The starting design was a helical minibinder of 92 residues, modelled against an XRE family transcriptional regulator from Arcanobacterium haemolyticum.

Target sequence: MESISEKELIQRATMQAHEDRALIAQLRSIRTSKEQSEGLTQKVVAERMGTDQSNVSRLENGQSNITMRTLREYLLSIGAGIRYTVVDYGRKIELPAQDASRKAYRAHDNSSYFKVR

Starting design: MSRAFQVANQIEEFMKKKNGKVEISDVLKEMGAKSELEKLLVLGHFLSVVSLLLKNGIFEYISKKYKKKLKKEIEKEIKKIDPDFDPSHFDN

This is the structural model for those sequences.
């Protein structure tokens, strides 16, 4: 059975990060598109969610790790829904060498490979 | 803030300092990417940032034509490291 390469792991991780950023951008776009027509401001969304406006702002700027509960509450507050599709890369899943795979996953989540300023 | 968003935000801030006109080598240097795997990770985030800038019309200082050219150049650099790369995943 062939193992997944470090390059493929990184590509899957960056594609997943891209989807996360695209989702946040889409959520923000839906809310702002309704701002003039429905008065759907960050403040109104925060009131519907029972939270502070600053939390909505951080969510919309990708500045918080949101839970699935928080995502669902936000979606309801803006009159939107989401459907999930899971990609199965196949049955040939074998973790690469522990040091290499940990660094690839940590670099995506922790930025341990990069300068963070 | 999630670490993936931190990397993307750093790239966006760097682009802002350069009025949206950046070279790939400058981004790699700014982010401290030295190894092939580090470059692949940074380039993936850079591609994501540029792709979303195209959809959202951000950085009005530069044309859509330039953003499209930059996107293509990033895809080319990624393919040098990972020939099996499929850029269509970043076109949502």
């Amino acid at each position: 059975m062939e193992s997944i390469s470090e390059k493929e792991l990184i590509q899957r991780a960056t594609m997943q990060a891209h989807e996360d950023r695209a989702l946040i951008a889409q959520l923000r776009s839906i809310r702002t598109s309704k701002e003039q027509s429905e008065g759907l401001t960050q403040k109104v969304v925060a009131e519907r969610m029972g939270t502070d406006q600053s939390n909505v702002s951080r969510l919309e700027n990708g500045q918080s790790n949101i839970t699935m509960r928080t995502l669902r509450e936000y979606l309801l507050s803006i009159g939107a829904g989401i459907r999930y599709t899971v990609v199965d890369y196949g049955r040939k899943i074998e973790l690469p060498a522990q040091d290499a795979s940990r660094k690839a996953y940590r670099a995506h989540d922790n930025s341990s490979y990069f300068k963070v300023r | 803030m999630s670490r993936a968003f931190q990397v993307a935000n750093q790239i966006e801030e760097f682009m802002k300092k350069k009025n949206g006109k950046v070279e790939i080598s400058d981004v790699l240097k700014e982010m401290g990417a030295k190894s092939e795997l580090e470059k692949l990770l940074v380039l993936g985030h850079f591609l994501s940032v540029v792709s979303l800038l195209l959809k959202n019309g951000i950085f009005e200082y530069i044309s859509k034509k330039y953003k499209k050219k930059l996107k293509k150049e990033i895809e080319k650099e990624i393919k040098k490291i990972d020939p099996d790369f499929d850029p269509s995943h970043f076109d949502n």

Nothing was measured: every structure and outcome here was computed.

Binder helix 3 lay along a helix near the target's N terminus, with Leu37, Leu40 and Leu41 around target Ile10, and Ser48 and Leu52 against target His18. From helix 1, binder Phe5 reached target Asp20, Arg21, Ile24 and Gly62. Binder His89 and Phe90 covered target Met15, while binder Arg3, Gln10, Glu38 and Val42 met the target's C-terminal stretch.

## Mutant 1

Once L41T+F85K+H89V was in the sequence, predicted affinity was far lower. Leu41 had touched target Ile10, His108 and Phe114, Phe85 target Gln11, and His89 target Met15. No reliable pose emerged, possibly because the shorter threonine and valine covered less surface.

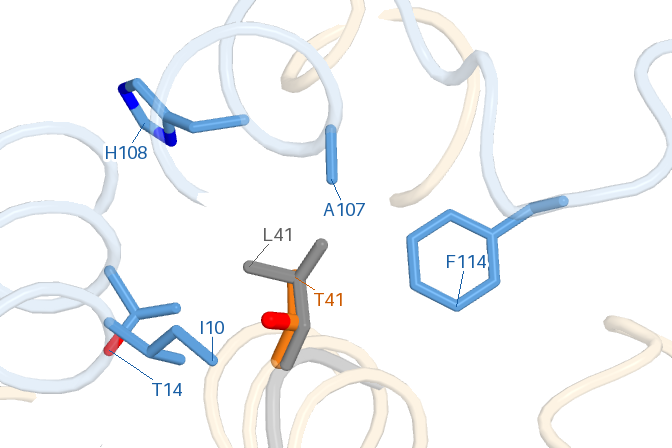
L41T near target Ile10, Thr14 and Phe114, with the old side chain gray, the new one orange and target residues blue. In every panel, a dashed line is a polar contact in that particular model; a bond that most other predictions lack is treated as absent in the text.

## Mutant 2

What F5L+E38D+F85L did was sharply reduce predicted binding. It removed the rings lying against target Arg21 and Gln11 and shortened the acid beside target Tyr113 and Phe114. The binder could not be placed with confidence; leucine may have been a poor substitute for a flat aromatic face.

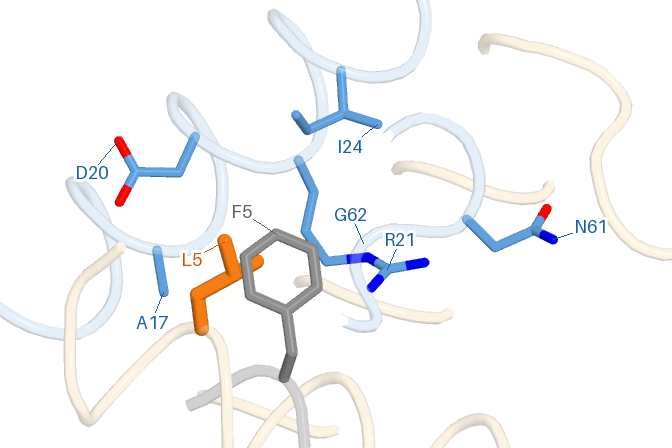
F5L beside target Asp20, Arg21, Ile24 and Gly62.

## Mutant 3

In the A4D+F5H+M31D+F90S mutant, modelled binding was far weaker than in the working design, still the starting sequence. Ala4 and Met31 had only grazed the target, whereas Phe5 had rested on target Arg21 and Phe90 on target Met15 and His18. Polar replacements plausibly spoiled that packing, though the new pose was uncertain.

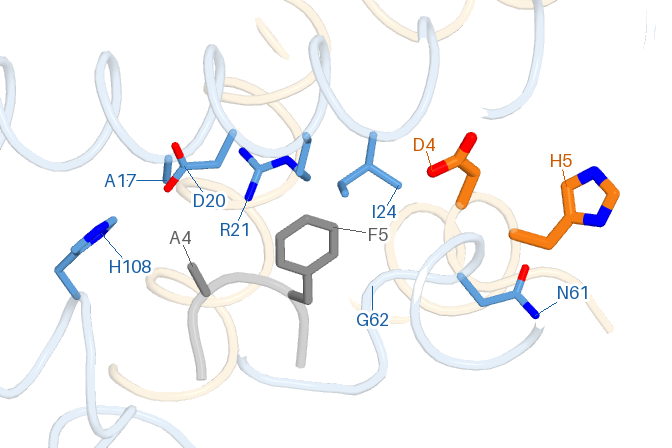
F5H+A4D near target Ala17, Asp20 and Arg21.

## Mutant 4

With L37Y+L52F+N92L in place, expected affinity fell steeply. Leu37 had fitted against target Glu6, Lys7 and Ile10, and Leu52 against target His18, Arg21 and Ala22, where rings may have been too bulky. Leucine also lacked the amide of Asn92, which had hydrogen-bonded to target His18 and Glu19. No dependable pose resulted.

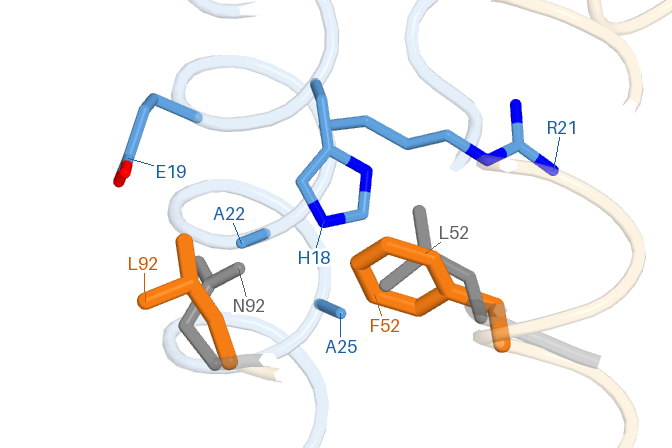
L52F+N92L around target His18, Glu19 and Ala22.

## Mutant 5

The effect of M1I+E30H+E38Q was to reduce predicted binding. Binder residue 1 moved from target Gln63 to Asp20, His30 lost a marginal contact with target Arg117, and Gln38 no longer held target Tyr113 and Phe114. The losses apparently outweighed the new contact.

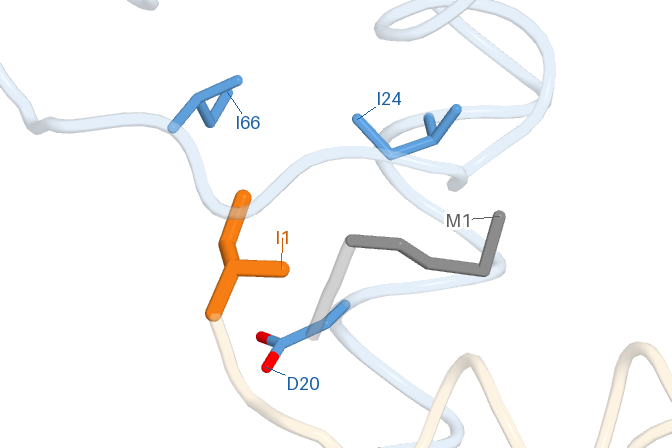
M1I near target Asp20, Ile24 and Ile66.

## Mutant 6

In the A33L+S48A+N56Q+D86N mutant, computed binding was much weaker, with no trustworthy pose. Ala33, Asn56 and Asp86 had been peripheral, but Ser48 had hydrogen-bonded to target His18. Losing its hydroxyl was a plausible cause, although that change was never tested alone.

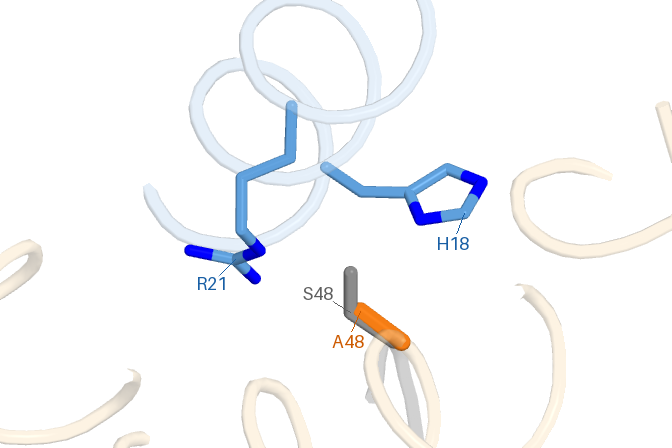
S48A beside target His18 and Arg21.

## Mutant 7

Once A4H+Q6K+F90H+N92Y was introduced, predicted affinity dropped a long way. Ala4 and Gln6 had scarcely reached the target. The pose was unresolved, but a more polar ring against target Met15, and the replacement of Asn92 beside target His18 and Glu19, may have loosened the binder's C-terminal end.

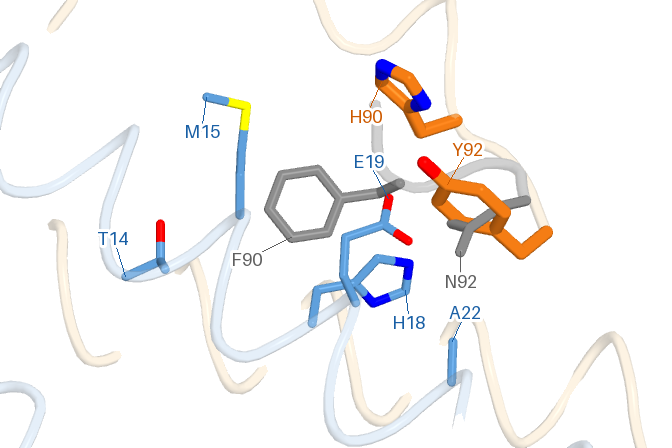
F90H+N92Y near target Met15, His18 and Glu19.

## Mutant 8

What M1A+R3K+Q10Y+V42L did was greatly weaken modelled binding. Met1 had touched target Gln63 and Val42 target Phe114, while Arg3 and Gln10 had hydrogen-bonded to the target backbone at Asn110 and Lys115. Such bonds depend on reach and geometry, which the replacements perhaps failed to match. No clear placement was found.

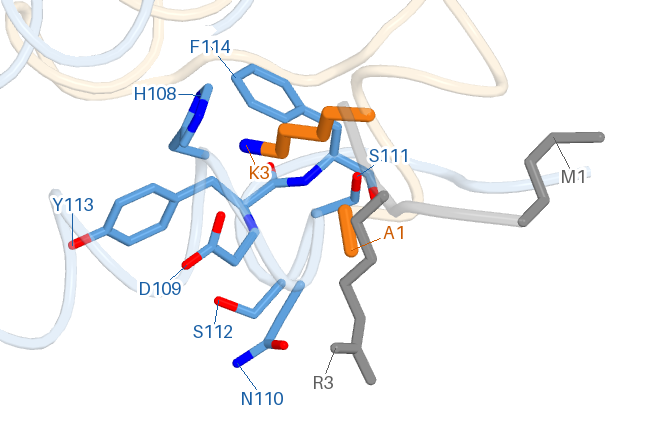
R3K+M1A by target Asp109, Asn110 and Ser111.

## Mutant 9

In the M31S+N56W+F90T mutant, predicted binding was far weaker and the pose doubtful. Met31 had only brushed target Phe114, and Asn56 target Ala25. Tryptophan added considerable bulk, while threonine probably could not span target Met15 and His18 as Phe90 had.

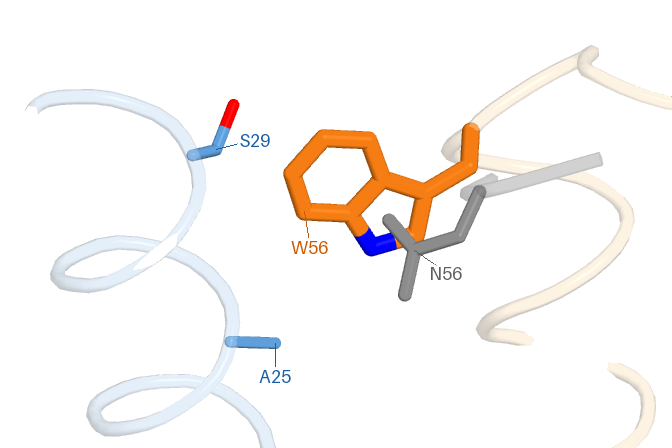
N56W near target Ala25 and Ser29.

## Mutant 10

Once H45L+F59S+K79L was in the sequence, predicted affinity was higher, and this became the working design. His45 had skimmed target Thr14, Ala17 and His108; Leu45 settled on Thr14, whose methyl group could suit a nonpolar partner. Binder positions 59 and 79 made no lasting contact before or after, though indirect effects remained possible.

The pose shifted: the Met1 backbone hydrogen-bonded to target Asn65 and Phe90 reached target Thr14, while Arg3, Phe5 and Ile81 lost their packing against target Asn110, Ile24 and Lys7, respectively.

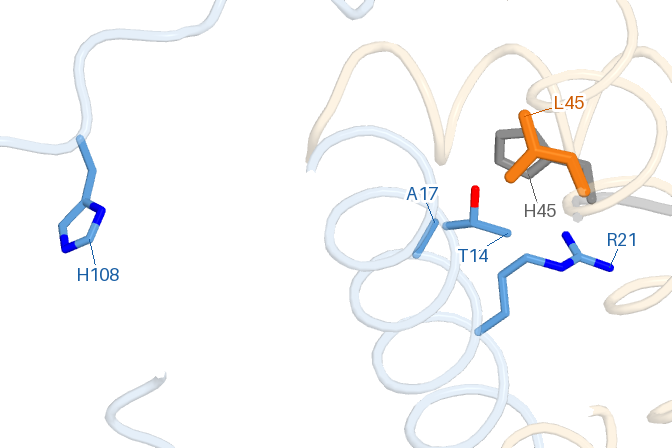
H45L among target Thr14, Ala17 and His108.

## Mutant 11

The effect of F5K+L37W+E38Y+L45T was a large loss of computed binding, with no settled pose. Lysine put positive charge where Phe5 had met target Arg21, tryptophan may have crowded target Glu6 and Ile10, and threonine offered target Thr14 less nonpolar surface. Glu38 had already disengaged in the working design.

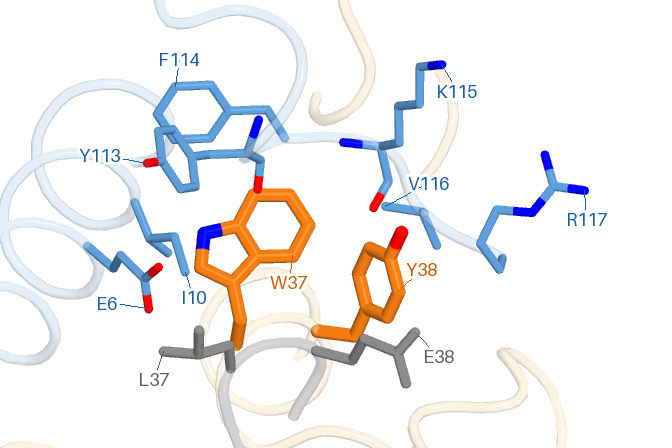
L37W+E38Y with target Glu6, Ile10 and Phe114.

## Mutant 12

In the L41F+S88A+H89Y mutant, predicted binding was stronger, and all three changes were carried forward. Phe41 kept target Ile10 and extended to Thr14. Tyr89 kept target Met15, leaned on Gln11 and hydrogen-bonded to its backbone. Binder position 88 stayed out of the interface, so the larger rings seemed the likelier contributors. Elsewhere, Phe5 regained target Ile24, and the Phe90 backbone hydrogen-bonded to target His18.

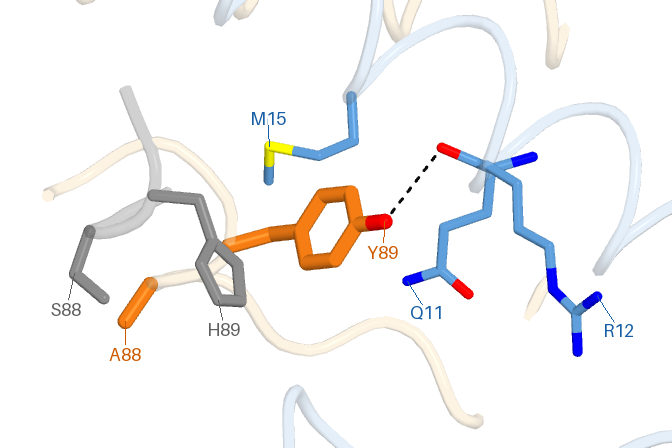
H89Y+S88A near target Gln11, Arg12 and Met15.

## Mutant 13

With A4Q+F5Y+L40F in place, expected affinity was far lower. Each change added bulk: at Ala4 near target Ala13 and Ala17, at Phe5 against target Asp20 and Arg21, and at Leu40 against target Lys7 and Ile10. Crowding was conceivable, but there was no credible pose to confirm it.

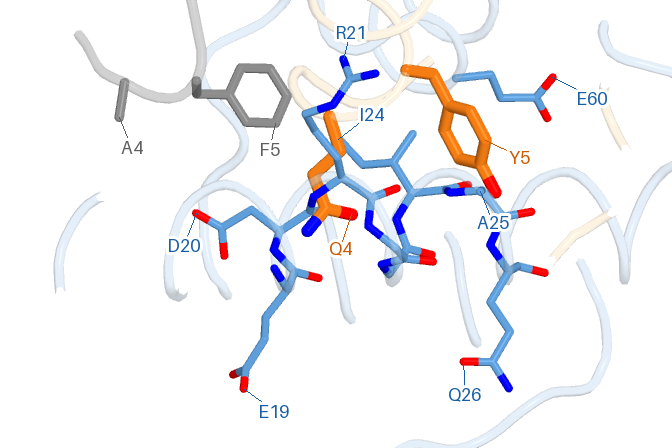
F5Y+A4Q by target Asp20, Arg21 and Ile24.

## Mutant 14

What M1E+E36T+L37Y did was cut predicted binding severely. Glu1 retained the backbone bond to target Asn65, position 36 remained unengaged, and Tyr37 added target Lys7 to Glu6 and Ile10. As the binder shifted, target Arg21 traded its hydrogen bond with binder Asn9 for one with Ser48, and Tyr89 stopped packing against target Gln11. These modest differences did not explain so large a loss.

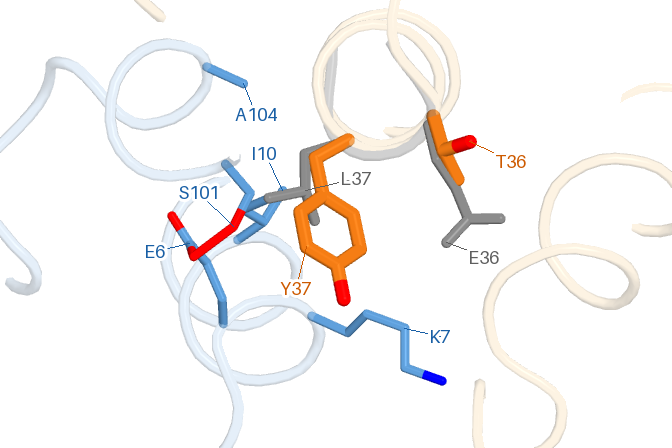
L37Y+E36T beside target Glu6, Lys7 and Ile10.

## Mutant 15

In the G44A+L45A+Y89K mutant, modelled binding was about as strong as in the working design, which was retained. Ala45 lost target Thr14 while Ala44 picked it up, suggesting compensation between neighbours. Lys89 kept target Met15 but gave up Gln11. A shifted pose also brought binder Met1, Ala4 and Leu37 onto target Gln63, Thr14 and Lys7, respectively.

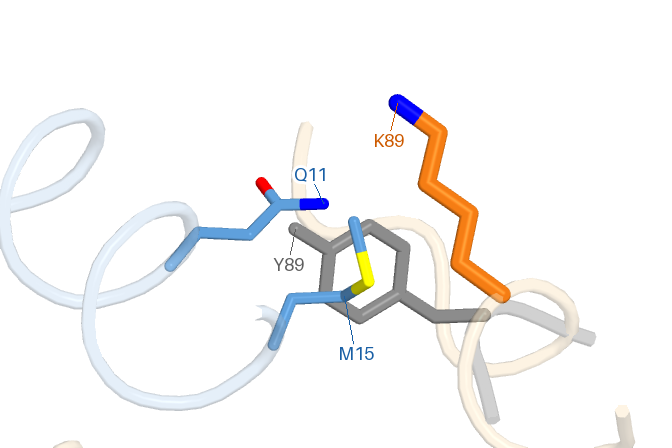
Y89K next to target Gln11 and Met15.

## Mutant 16

Once M1F+N56E+E60D+D82N was introduced, predicted affinity was lower. Phe1 added packing against target Asp20, Ile24 and Ile66, Glu56 formed a salt bridge with target Arg28, and Asp60 stayed clear. However, Asn82 barely reached target Lys7, where the negatively charged Asp82 had rested, and Tyr89 and Phe90 lost packing against target Gln11 and Thr14. Those losses may have outweighed the gains, even a salt bridge from binder Glu36 to target Lys7.

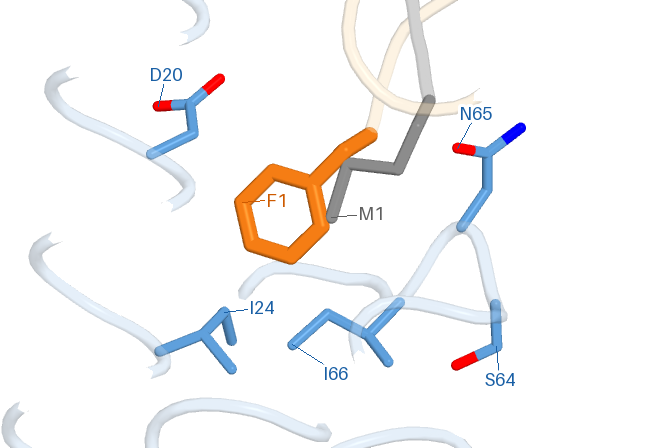
M1F among target Asp20, Ile24, Asn65 and Ile66.

## Mutant 17

The effect of E12D+L45H+I81R was to reduce computed binding greatly, leaving the placement uncertain. Aspartate may have been too short to keep Glu12's salt bridge with target Arg21, and histidine replaced the leucine on target Thr14. Arginine also introduced like charge near target Lys7, which the Ile81 backbone had hydrogen-bonded.

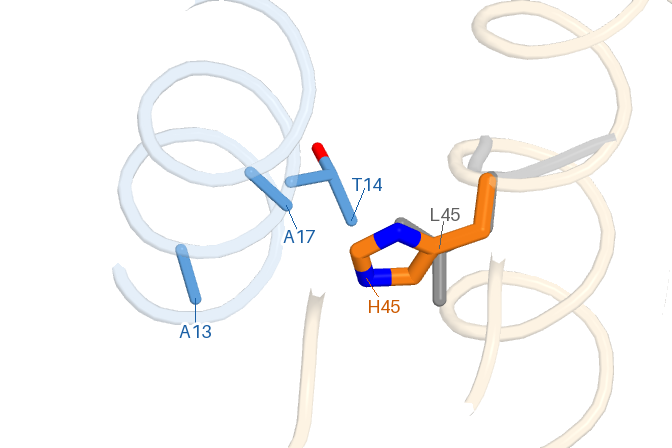
L45H near target Ala13, Thr14 and Ala17.

## Mutant 18

In the M1F+G44A+E60D+P87V mutant, predicted binding was stronger, making it the working design. Phe1 kept the backbone bond to target Asn65 and laid its ring against Asp20 and Ile24. Ala44 supplied a methyl group to target Thr14, where glycine had made no stable contact. Asp60 and Val87 did not engage the target.

Binder Leu37 regained target Lys7, and Phe85 and the Asp86 backbone engaged target Gln11, although Phe5 and Tyr89 lost packing against target Ile24 and Gln11. Since M1F+E60D had also appeared in mutant 16, the accompanying changes evidently mattered.

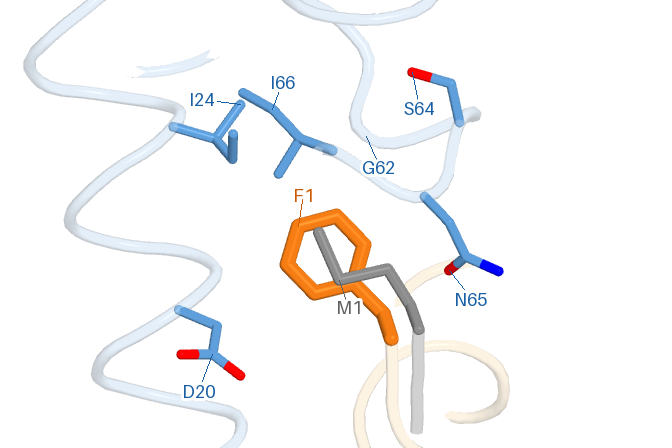
M1F with target Asp20, Ile24, Gly62 and Asn65.

## Mutant 19

Once V7L+N9D+L45G was in the sequence, expected affinity was lower. Asp9 lost the hydrogen bonds Asn9 had made to target Arg21 and the Gly62 backbone, perhaps because a carboxylate cannot donate as an amide does. Gly45 let go of target Thr14, although binder Ala4 now touched it. Position 7 remained outside the interface.

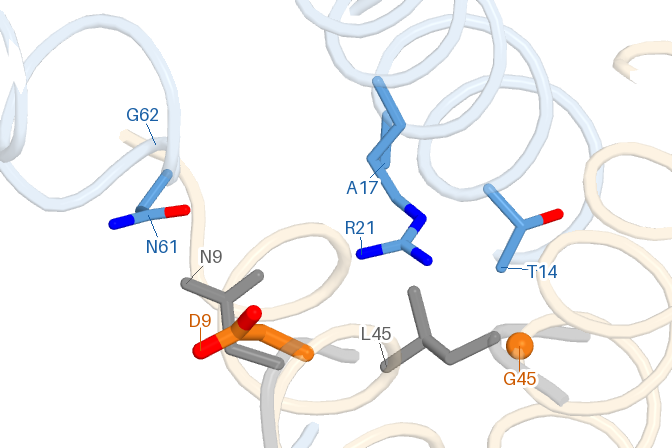
N9D+L45G near target Thr14, Arg21 and Gly62.

## What the predictions favored

The best design was mutant 18, predicted to bind far better than the start, with a confidently modelled interface. It combined H45L+F59S+K79L, L41F+S88A+H89Y and M1F+G44A+E60D+P87V.

Final design: FSRAFQVANQIEEFMKKKNGKVEISDVLKEMGAKSELEKLFVLALFLSVVSLLLKNGISDYISKKYKKKLKKEIEKEILKIDPDFDVAYFDN

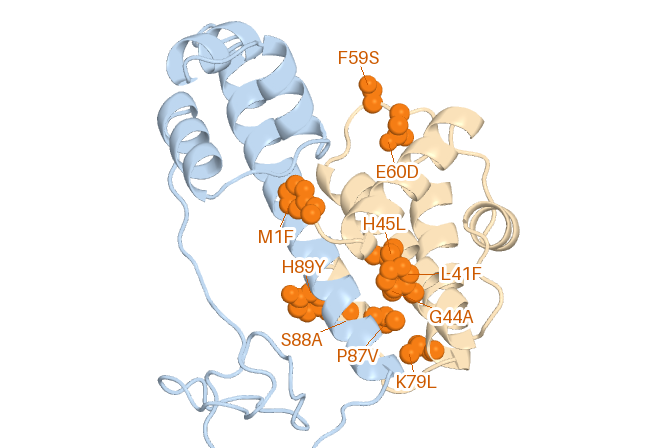
The final complex, with the target pale blue, the binder pale orange and side chains differing from the start as orange spheres.

Because changes always came in groups, preferences at single positions remained inferences. The predictions favored nonpolar cover along the target helix: binder Leu37, Leu40 and Phe41 around target Ile10, binder Ala44 and Leu45 on target Thr14, and binder Leu52 by target His18 and Ala22. Aromatic rings flanked this strip, with binder Phe1 and Phe5 around target Asp20, and binder Tyr89 and Phe90 over target Met15 and His18.

They also favored well-placed polar partners: binder Asn9 and Glu12 for target Arg21, Ser48 for target His18, and Asp82 near target Lys7. Steady contacts with the target's C-terminal stretch were absent from the best design.

The combinations to avoid were those that replaced binder Phe5 or Phe90, or put a large aromatic residue at binder position 37, since all were predicted to bind far more weakly.